Mutations of a minibinder against a Prevotella HigB family toxin

The binder covered one face of a target helix and the strand and loops beside it, a hydrophobic patch bordered by polar and charged groups. The target was a HigB family toxin from a Prevotella type II toxin-antitoxin system, and the binder was a 75-residue miniprotein. All structures and binding effects described here were predicted by computation, not measured.

Target sequence: MQIIFKDKIDTFIEREEDKDIATLMRMWLRLVEAKDWHGAGELKADFNDIGIFAGRIYLFGFLNSTYAIATRIHFSTRQVFVLAVGKAKEVISKITSF

Starting binder sequence: SISPKSKQVLSLLRLAAKAFSKTKDEELADLIIEFSFSFVGSTKDKEAAKEVIRILRKVFKDAGWLDFLEKRVNN

Predicted structure:
């Protein structure tokens, strides 16, 4: 998959003092770039606990969903759009205002 | 039993190890190793730490750093 607005995650990682979440998000970036999801079924096979907001935003949780990455995914073009990243409460607040 | 926090970590680690096994992405390998040492060193969930070793052994097998890490988990 191609990650669009990846700089939002890169900026969060650079500012984050918690090395564990920074490393987990770097793993997520490389994992997603290596994936070729043709539809939601393949995505859910990999991330079976993935959250869905308003039927169209995929929420990837980290460390018991303490942190999240909110995305919109265009399976036909193999694109993952980063909408927000950070503490899950802040991420949910941001995507609720959309 | 493995805690909810550890389950999400282990799920991601399994996917990352599988991706490394297919792609041989050395940057991904470095991230897997770095996180595994940090998690094993800090976690109170001993069963999750043992599961980390099982995941790593499937893709790194005869690694000296993995032997060291395994000894740390078992102590």
């Amino acid at each position: 998959m191609q990650i669009i607005f990846k700089d939002k995650i890169d900026t969060f990682i650079e500012r984050e003092e918690d090395k564990d979440i920074a490393t987990l998000m770097r793993m997520w970036l490389r994992l997603v770039e290596a994936k070729d999801w043709h539809g939601a079924g393949e995505l859910k096979a990999d991330f079976n606990d993935i959250g869905i907001f308003a039927g169209r935003i995929y929420l990837f949780g980290f460390l018991n969903s303490t942190y999240a990455i909110a995305t919109r995914i265009h399976f036909s073009t193999r694109q993952v759009f980063v909408l927000a990243v950070g503490k899950a409460k802040e991420v949910i607040s941001k995507i609720t205002s959309f | 039993s493995i805690s909810p926090k550890s389950k999400q970590v282990l799920s991601l680690l399994r996917l990352a190890a599988k991706a490394f096994s297919k792609t041989k992405d050395e940057e991904l390998a470095d991230l897997i190793i770095e996180f595994s040492f940090s998690f094993v060193g800090s976690t109170k969930d001993k069963e999750a730490a043992k599961e980390v070793i099982r995941i790593l052994r499937k893709v790194f097998k005869d690694a000296g750093w993995l032997d060291f890490l395994e000894k740390r988990v078992n102590n």

At the start, the binder's first helix lay across target L24, M27, L31, F47 and the G61–S65 segment. Its second helix followed the target helix from D20 to R30, and its connecting loop met target R30. Each design was made from, and compared with, the best one so far, called the reference.

Design 1. With L12F, interaction with the target was predicted to be more favoured. Leucine at this first-helix position had touched target L24, F47 and F62. Phenylalanine kept these and also reached M27 and W28, probably filling the hydrophobic pocket more completely. Although binder L15 lost target L31 and binder F35 lost target M27, this became the reference.

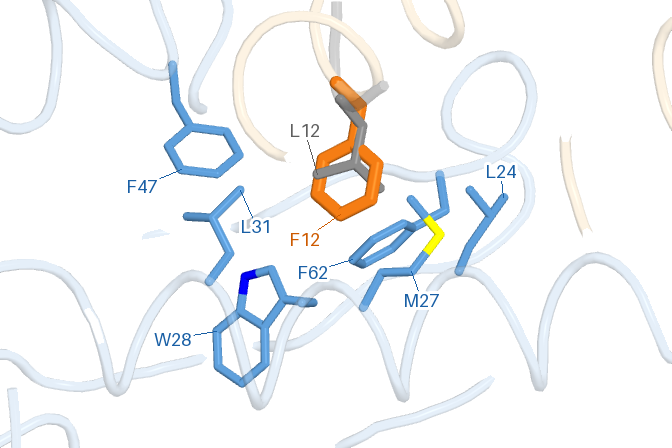
Binder L12F among target L24, M27, W28, L31, F47 and F62, with the old side chain gray, the new one orange and target residues blue. Only one of the repeated predictions is pictured each time, with dashes for its possible hydrogen bonds; the text goes by what most predictions agree on, which may be fewer bonds.

Design 2. Introducing Q8M and L28V brought a large predicted decline in binding. First-helix Q8 had hydrogen-bonded to the backbone of target G61, N64 and S65 and to the S65 side chain, bonds that methionine is poorly suited to make. Second-helix L28 had rested against target M27 and R30. The variant could not be placed reliably, so its contacts were unknown and neither mutation could be singled out.

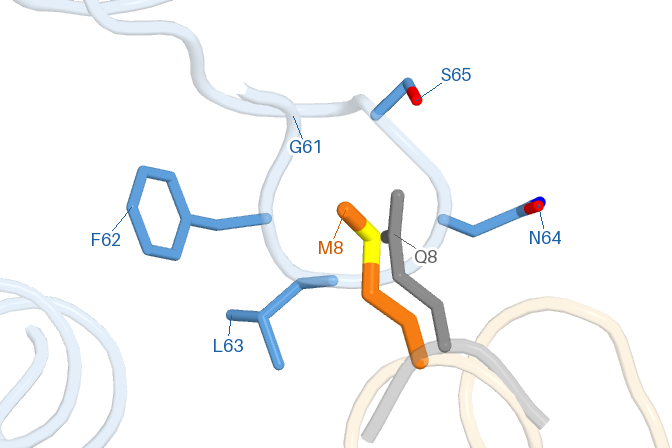
Binder Q8M beside target G61–S65, with the variant laid onto the earlier design's pose.

Design 3. Next to the reference, the K5L variant was predicted to bind about equally well. The first-helix lysine had touched target N64, and leucine added L63. Binder L15 regained target L31, but binder Q8 lost its bonds to target S65, so gains and losses may have cancelled. The reference was kept.

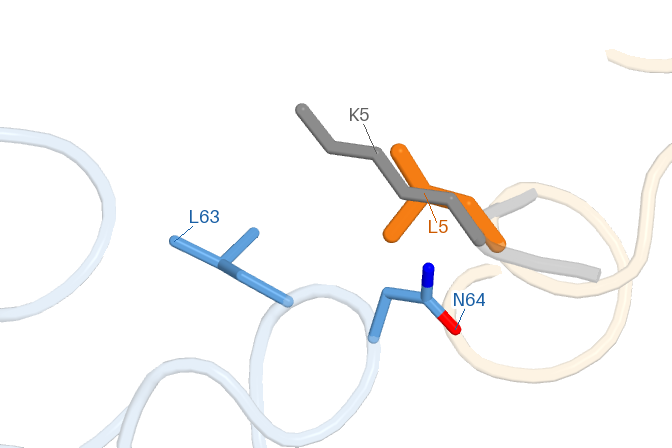
Binder K5L beside target L63 and N64.

Design 4. With P4A and L31E, the predicted interaction was strongly disfavoured. In the first helix, alanine touched target N64, which proline had only grazed. In the second, L31 had lain against target T23, R26 and M27, whereas glutamate met M27 and R30. Binder K5 swung from target N64 to a salt bridge with D20, and binder Q8 lost backbone bonds to target N64 and S65. The binder seemed to have shifted, through either or both mutations, and the pair was discarded.

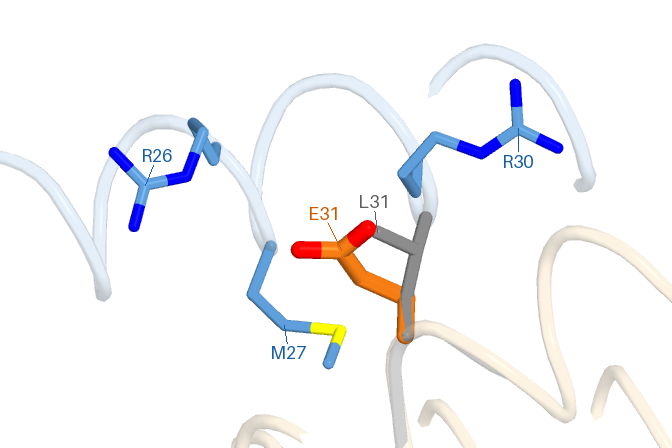
Binder L31E near target R26, M27 and R30, with the old binder laid onto the new pose.

Design 5. Introducing L31Q alone gave a large decline in predicted binding. Glutamine kept target R26 and M27 but lost T23, as did binder E34, which had hydrogen-bonded to it. A polar side chain probably covered this stretch of the target helix less well than leucine, which may also have contributed in design 4. Leucine was retained.

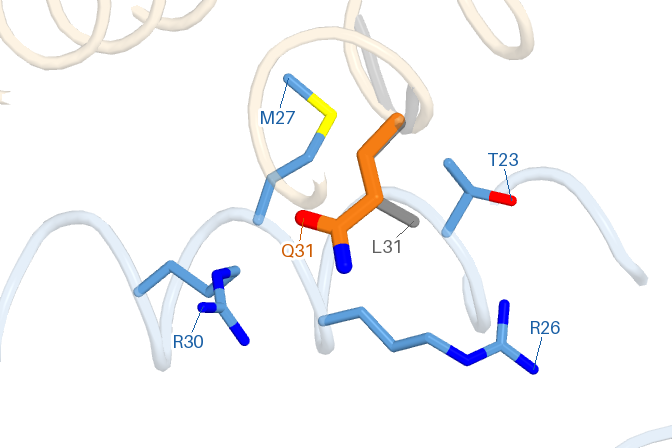
Binder L31Q near target T23, R26, M27 and R30.

Design 6. Compared with the reference, the Q8E variant was expected to bind about as well. Glutamate gave up the bonds to target G61 and S65, but bonded to the backbone of L63 and N64 and touched F62. This segment apparently accepted either hydrogen-bonding side chain. Glutamine stayed.

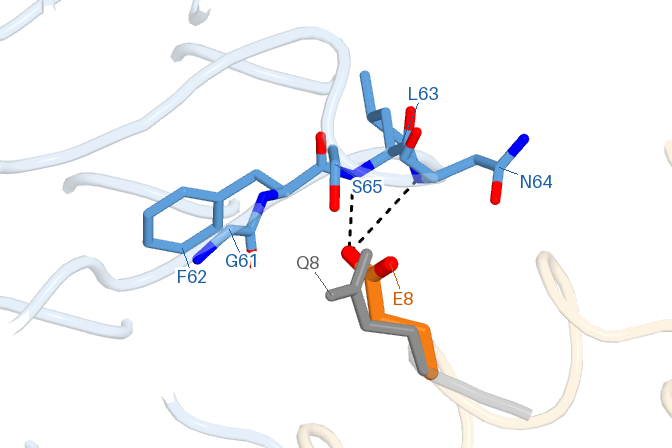
Binder Q8E beside target G61–S65.

Design 7. With D25Y, the computed interaction was strongly disfavoured. The loop aspartate had formed a salt bridge with target R30, whereas the neutral tyrosine found no lasting partner. Binder L28 also came away from target M27 and R30, and binder Q8 lost a bond to target S65. New hydrophobic contacts from binder F12, L15 and F35 apparently did not compensate, and the mutation was dropped.

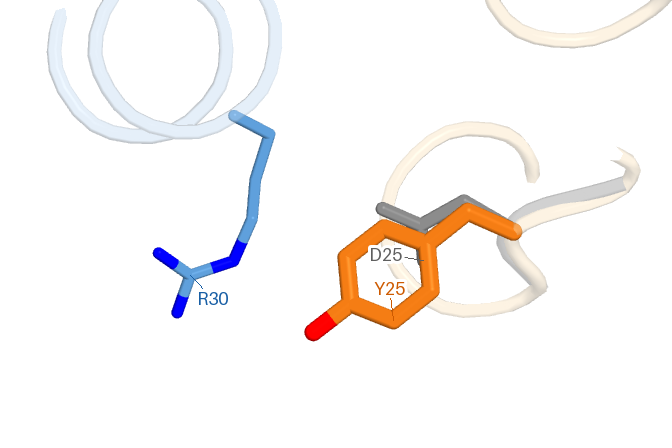
Binder D25Y near target R30.

Design 8. Introducing A19V improved predicted binding. The first-helix alanine had made no lasting contact, while the larger valine reached target L31. Binder F12 and L15 now touched that leucine too, and binder Q8 gained a hydrogen bond to target D49. Valine probably extended the hydrophobic cover over the edge of the patch. This design, carrying L12F and A19V, became the reference.

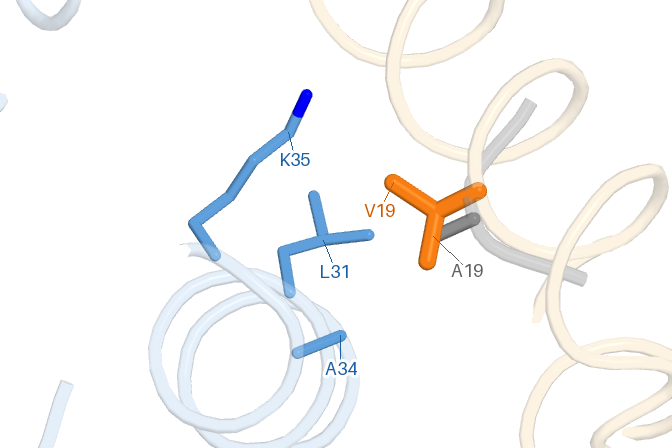
Binder A19V near target L31, A34 and K35.

Design 9. Next to the reference, the S38Y variant was predicted to bind worse. The second-helix serine had hydrogen-bonded to target D20. Tyrosine lay against target K19 and D20 without that bond, which suggested that a short donor suited the carboxylate better than a bulky ring. Serine was retained.

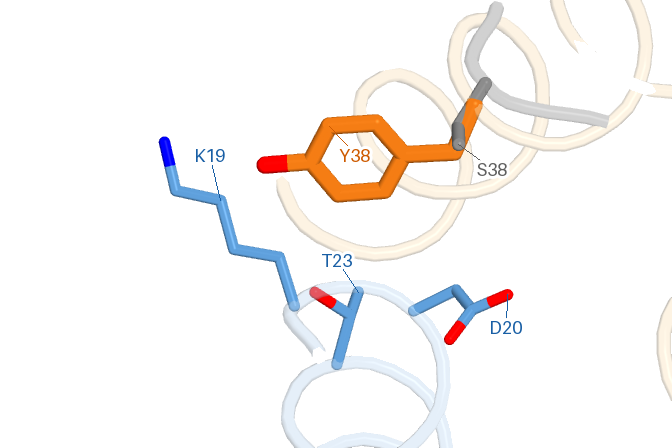
Binder S38Y near target K19, D20 and T23.

Design 10. With F12L and D25S, the modelled interaction was disfavoured. Leucine kept most of the pocket but fell short of target W28, and serine lost the salt bridge to target R30. Binder L28 left target M27, although binder A16 gained it. Designs 1 and 7 suggested that both mutations could have contributed, and neither was kept.

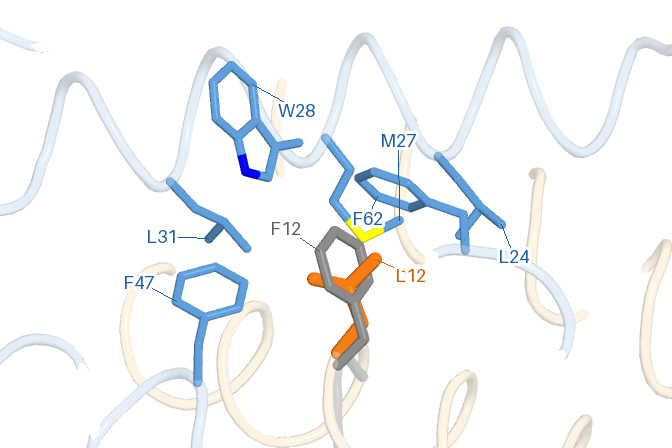
Binder F12L among target L24, M27, W28, L31, F47 and F62.

Design 11. Introducing L28H and F35S caused a large predicted decline in binding. Both replaced hydrophobic second-helix residues with polar ones. Position 28 moved from target M27 and L31 to A34, and position 35 from target D20 and L24 to M27. Binder K5 switched from target N64 to D20, and binder Q8 lost bonds to target D49 and N64. The binder appeared to have slid along the target helix, though the cause could not be assigned to one mutation. The reference stood.

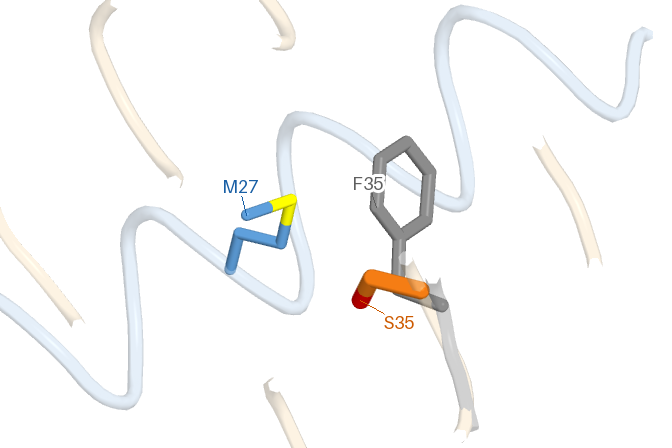
Binder F35S near target M27, with the old binder laid onto the new pose.

Design 12. Compared with the reference, which now carried V19, the K5L variant was predicted to bind about equally well. Leucine again added target L63 to the N64 contact, while binder Q8 lost its bond to the backbone of target S65. The lysine's charge seemed to matter little here, and the mutation was not adopted.

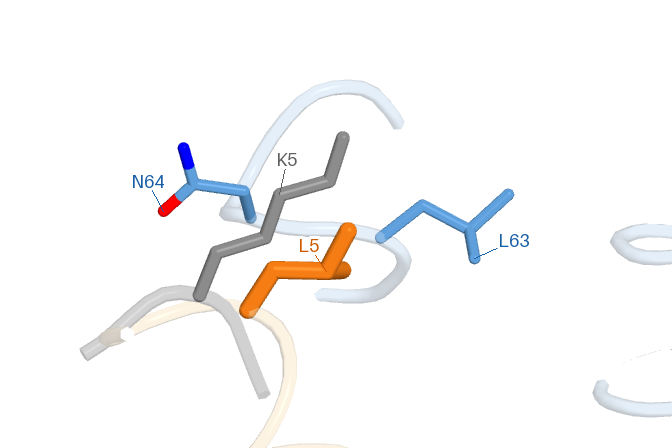
Binder K5L next to target L63 and N64.

Design 13. With I32W, the predicted interaction was essentially unaffected. The second-helix isoleucine had only brushed target M27. Tryptophan made fuller contact, but binder A16 lost target L31, so the added bulk may simply have traded one contact for another. Isoleucine remained.

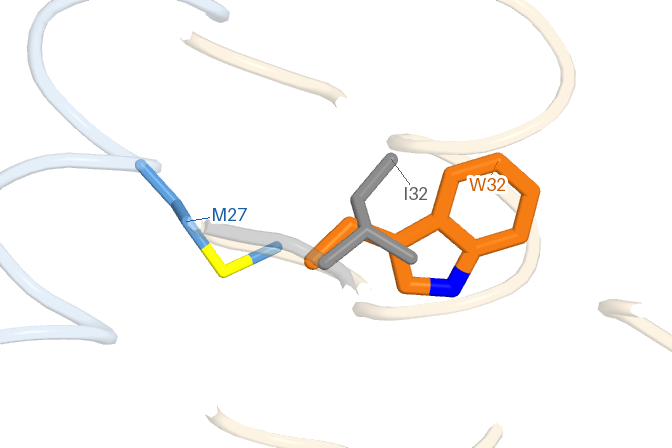
Binder I32W near target M27.

Design 14. Introducing D25E lowered predicted binding. Glutamate preserved the salt bridge and lay against target R30, so its own contacts did not explain the decline. Binder L28 lost target M27, as it had with tyrosine or serine at position 25. The shorter aspartate may therefore have helped to position the loop and the start of the second helix, and it was kept.

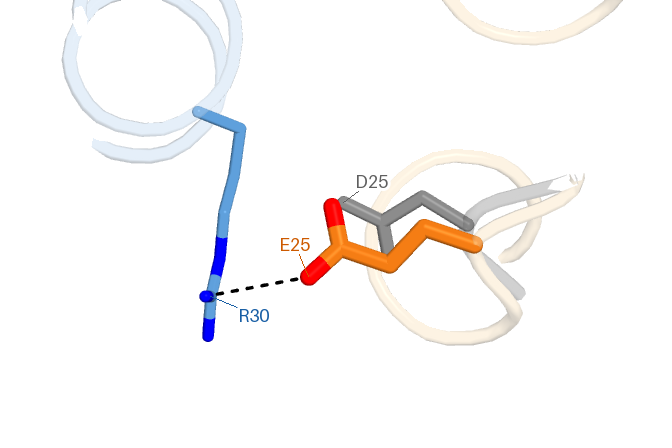
Binder D25E near target R30.

Design 15. Next to the reference, the variant with S6N and S42K was predicted to bind better. Neither serine had made lasting contact, nor did the new asparagine in the first helix. The second-helix lysine, long and positively charged, formed a salt bridge with target D20. Binder Q8 also settled against target G61, while binder K5 left target N64. The salt bridge was a plausible cause, but neither mutation was tested alone. Both were carried into the new reference.

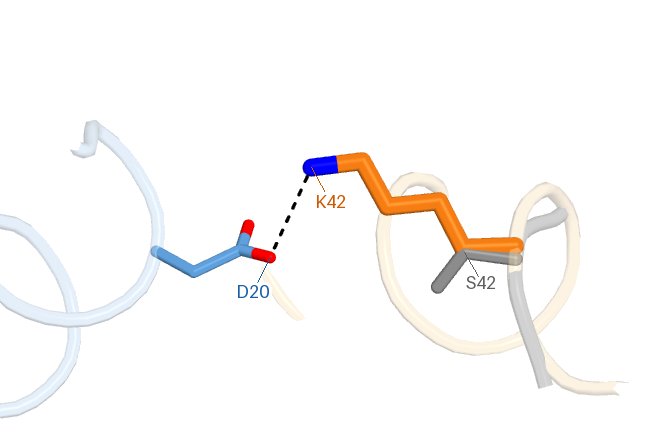
Binder S42K near target D20.

Design 16. With F12H, the computed interaction was disfavoured. Phenylalanine had touched target L24, M27, W28, L31, F47 and F62, but histidine kept only F47. Its smaller, polar ring probably suited the hydrophobic pocket poorly. New contacts from binder K5 and Q8 to the target's F62–N64 stretch did not appear to offset this, and phenylalanine stayed.

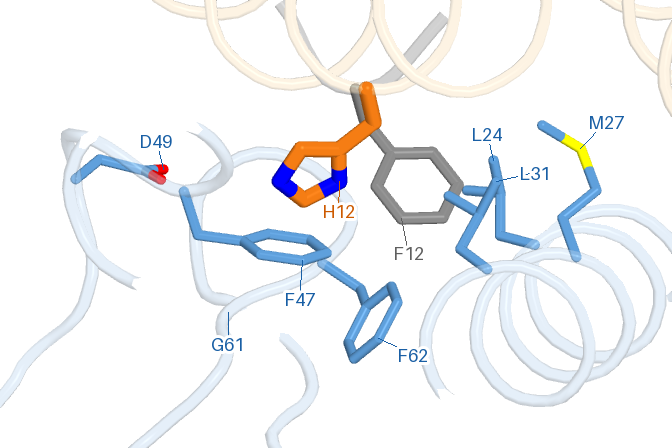
Binder F12H near target L24, M27, L31, F47, D49, G61 and F62.

Design 17. Introducing F12T and D25S produced a large decline in predicted binding. Threonine only skimmed target L24 and L31, serine lost target R30, and binder L28 left target M27. The decline exceeded that of design 10, which paired D25S with leucine. This was consistent with a largely vacated pocket, although the two references differed. Neither mutation was kept.

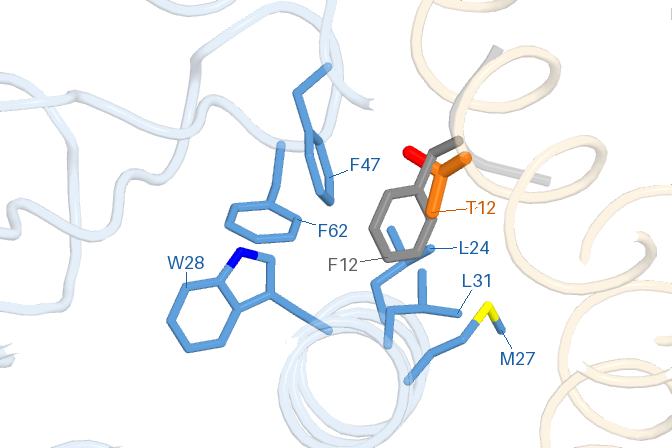
Binder F12T near target L24, M27, W28, L31, F47 and F62.

Design 18. Compared with the reference, the variant with L15R and E34T was predicted to bind far worse. First-helix L15 had touched target L31, D46 and F47. Arginine kept F47, bonded to the D46 backbone and formed a salt bridge with target D49, but lost target L31, while binder Q8 lost D49 and G61. In the second helix, threonine scarcely reached target T23, to which E34 had hydrogen-bonded. Arginine may have competed with Q8 for D49, but the two mutations were not separated, and both were discarded.

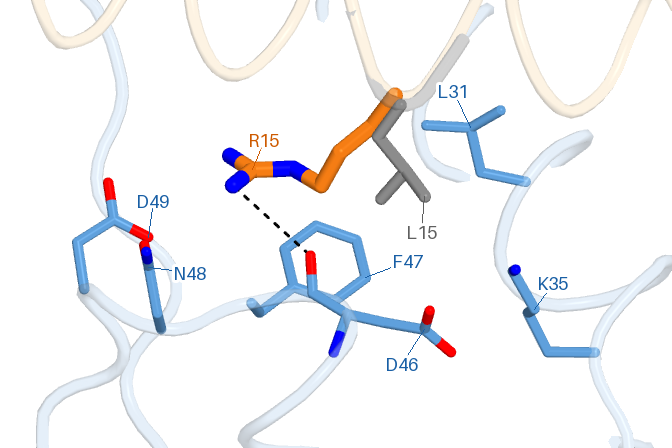
Binder L15R near target L31, K35, D46, F47, N48 and D49.

Design 15 was the best overall, carrying S6N, L12F, A19V and S42K. It was predicted to bind far better than the starting design, and its interface was modelled with confidence.

Final binder sequence: SISPKNKQVLSFLRLAAKVFSKTKDEELADLIIEFSFSFVGKTKDKEAAKEVIRILRKVFKDAGWLDFLEKRVNN

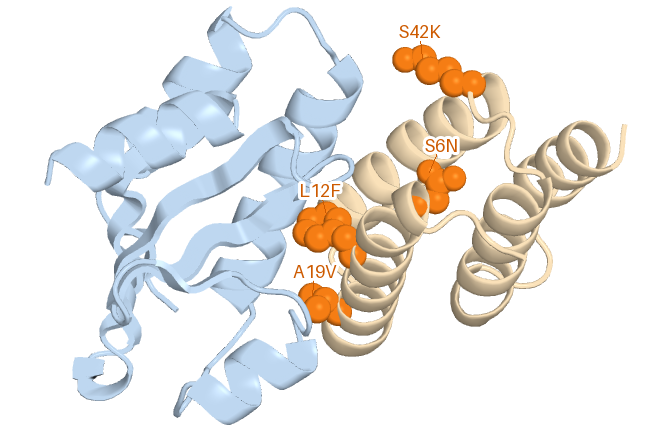
The final complex, with the target pale blue, the binder pale orange and the side chains that differ from the start as orange spheres.

The predictions favoured a well-filled hydrophobic centre. Binder position 12 did best with phenylalanine, a large nonpolar ring among target L24, M27, W28, L31, F47 and F62. Binder V19 and L15 covered target L31, and the binder's own L31 lay across target T23, R26 and M27. Binder L28 and F35 completed this surface, although they and L15 were changed only in paired mutations.

Around that centre, the predictions favoured polar side chains of the right reach: aspartate at binder position 25 for target R30, serine at 38 for target D20, and glutamine or glutamate at 8 for the target's G61–S65 backbone. Binder K42 against target D20 and binder E34 against target T23 had only paired evidence behind them. Leucine at binder position 5 and tryptophan at 32 were tolerated without predicted gain. The changes to avoid were smaller or polar residues at binder position 12, polar residues at 31, a bulky ring at 38, and replacement of D25, even by glutamate.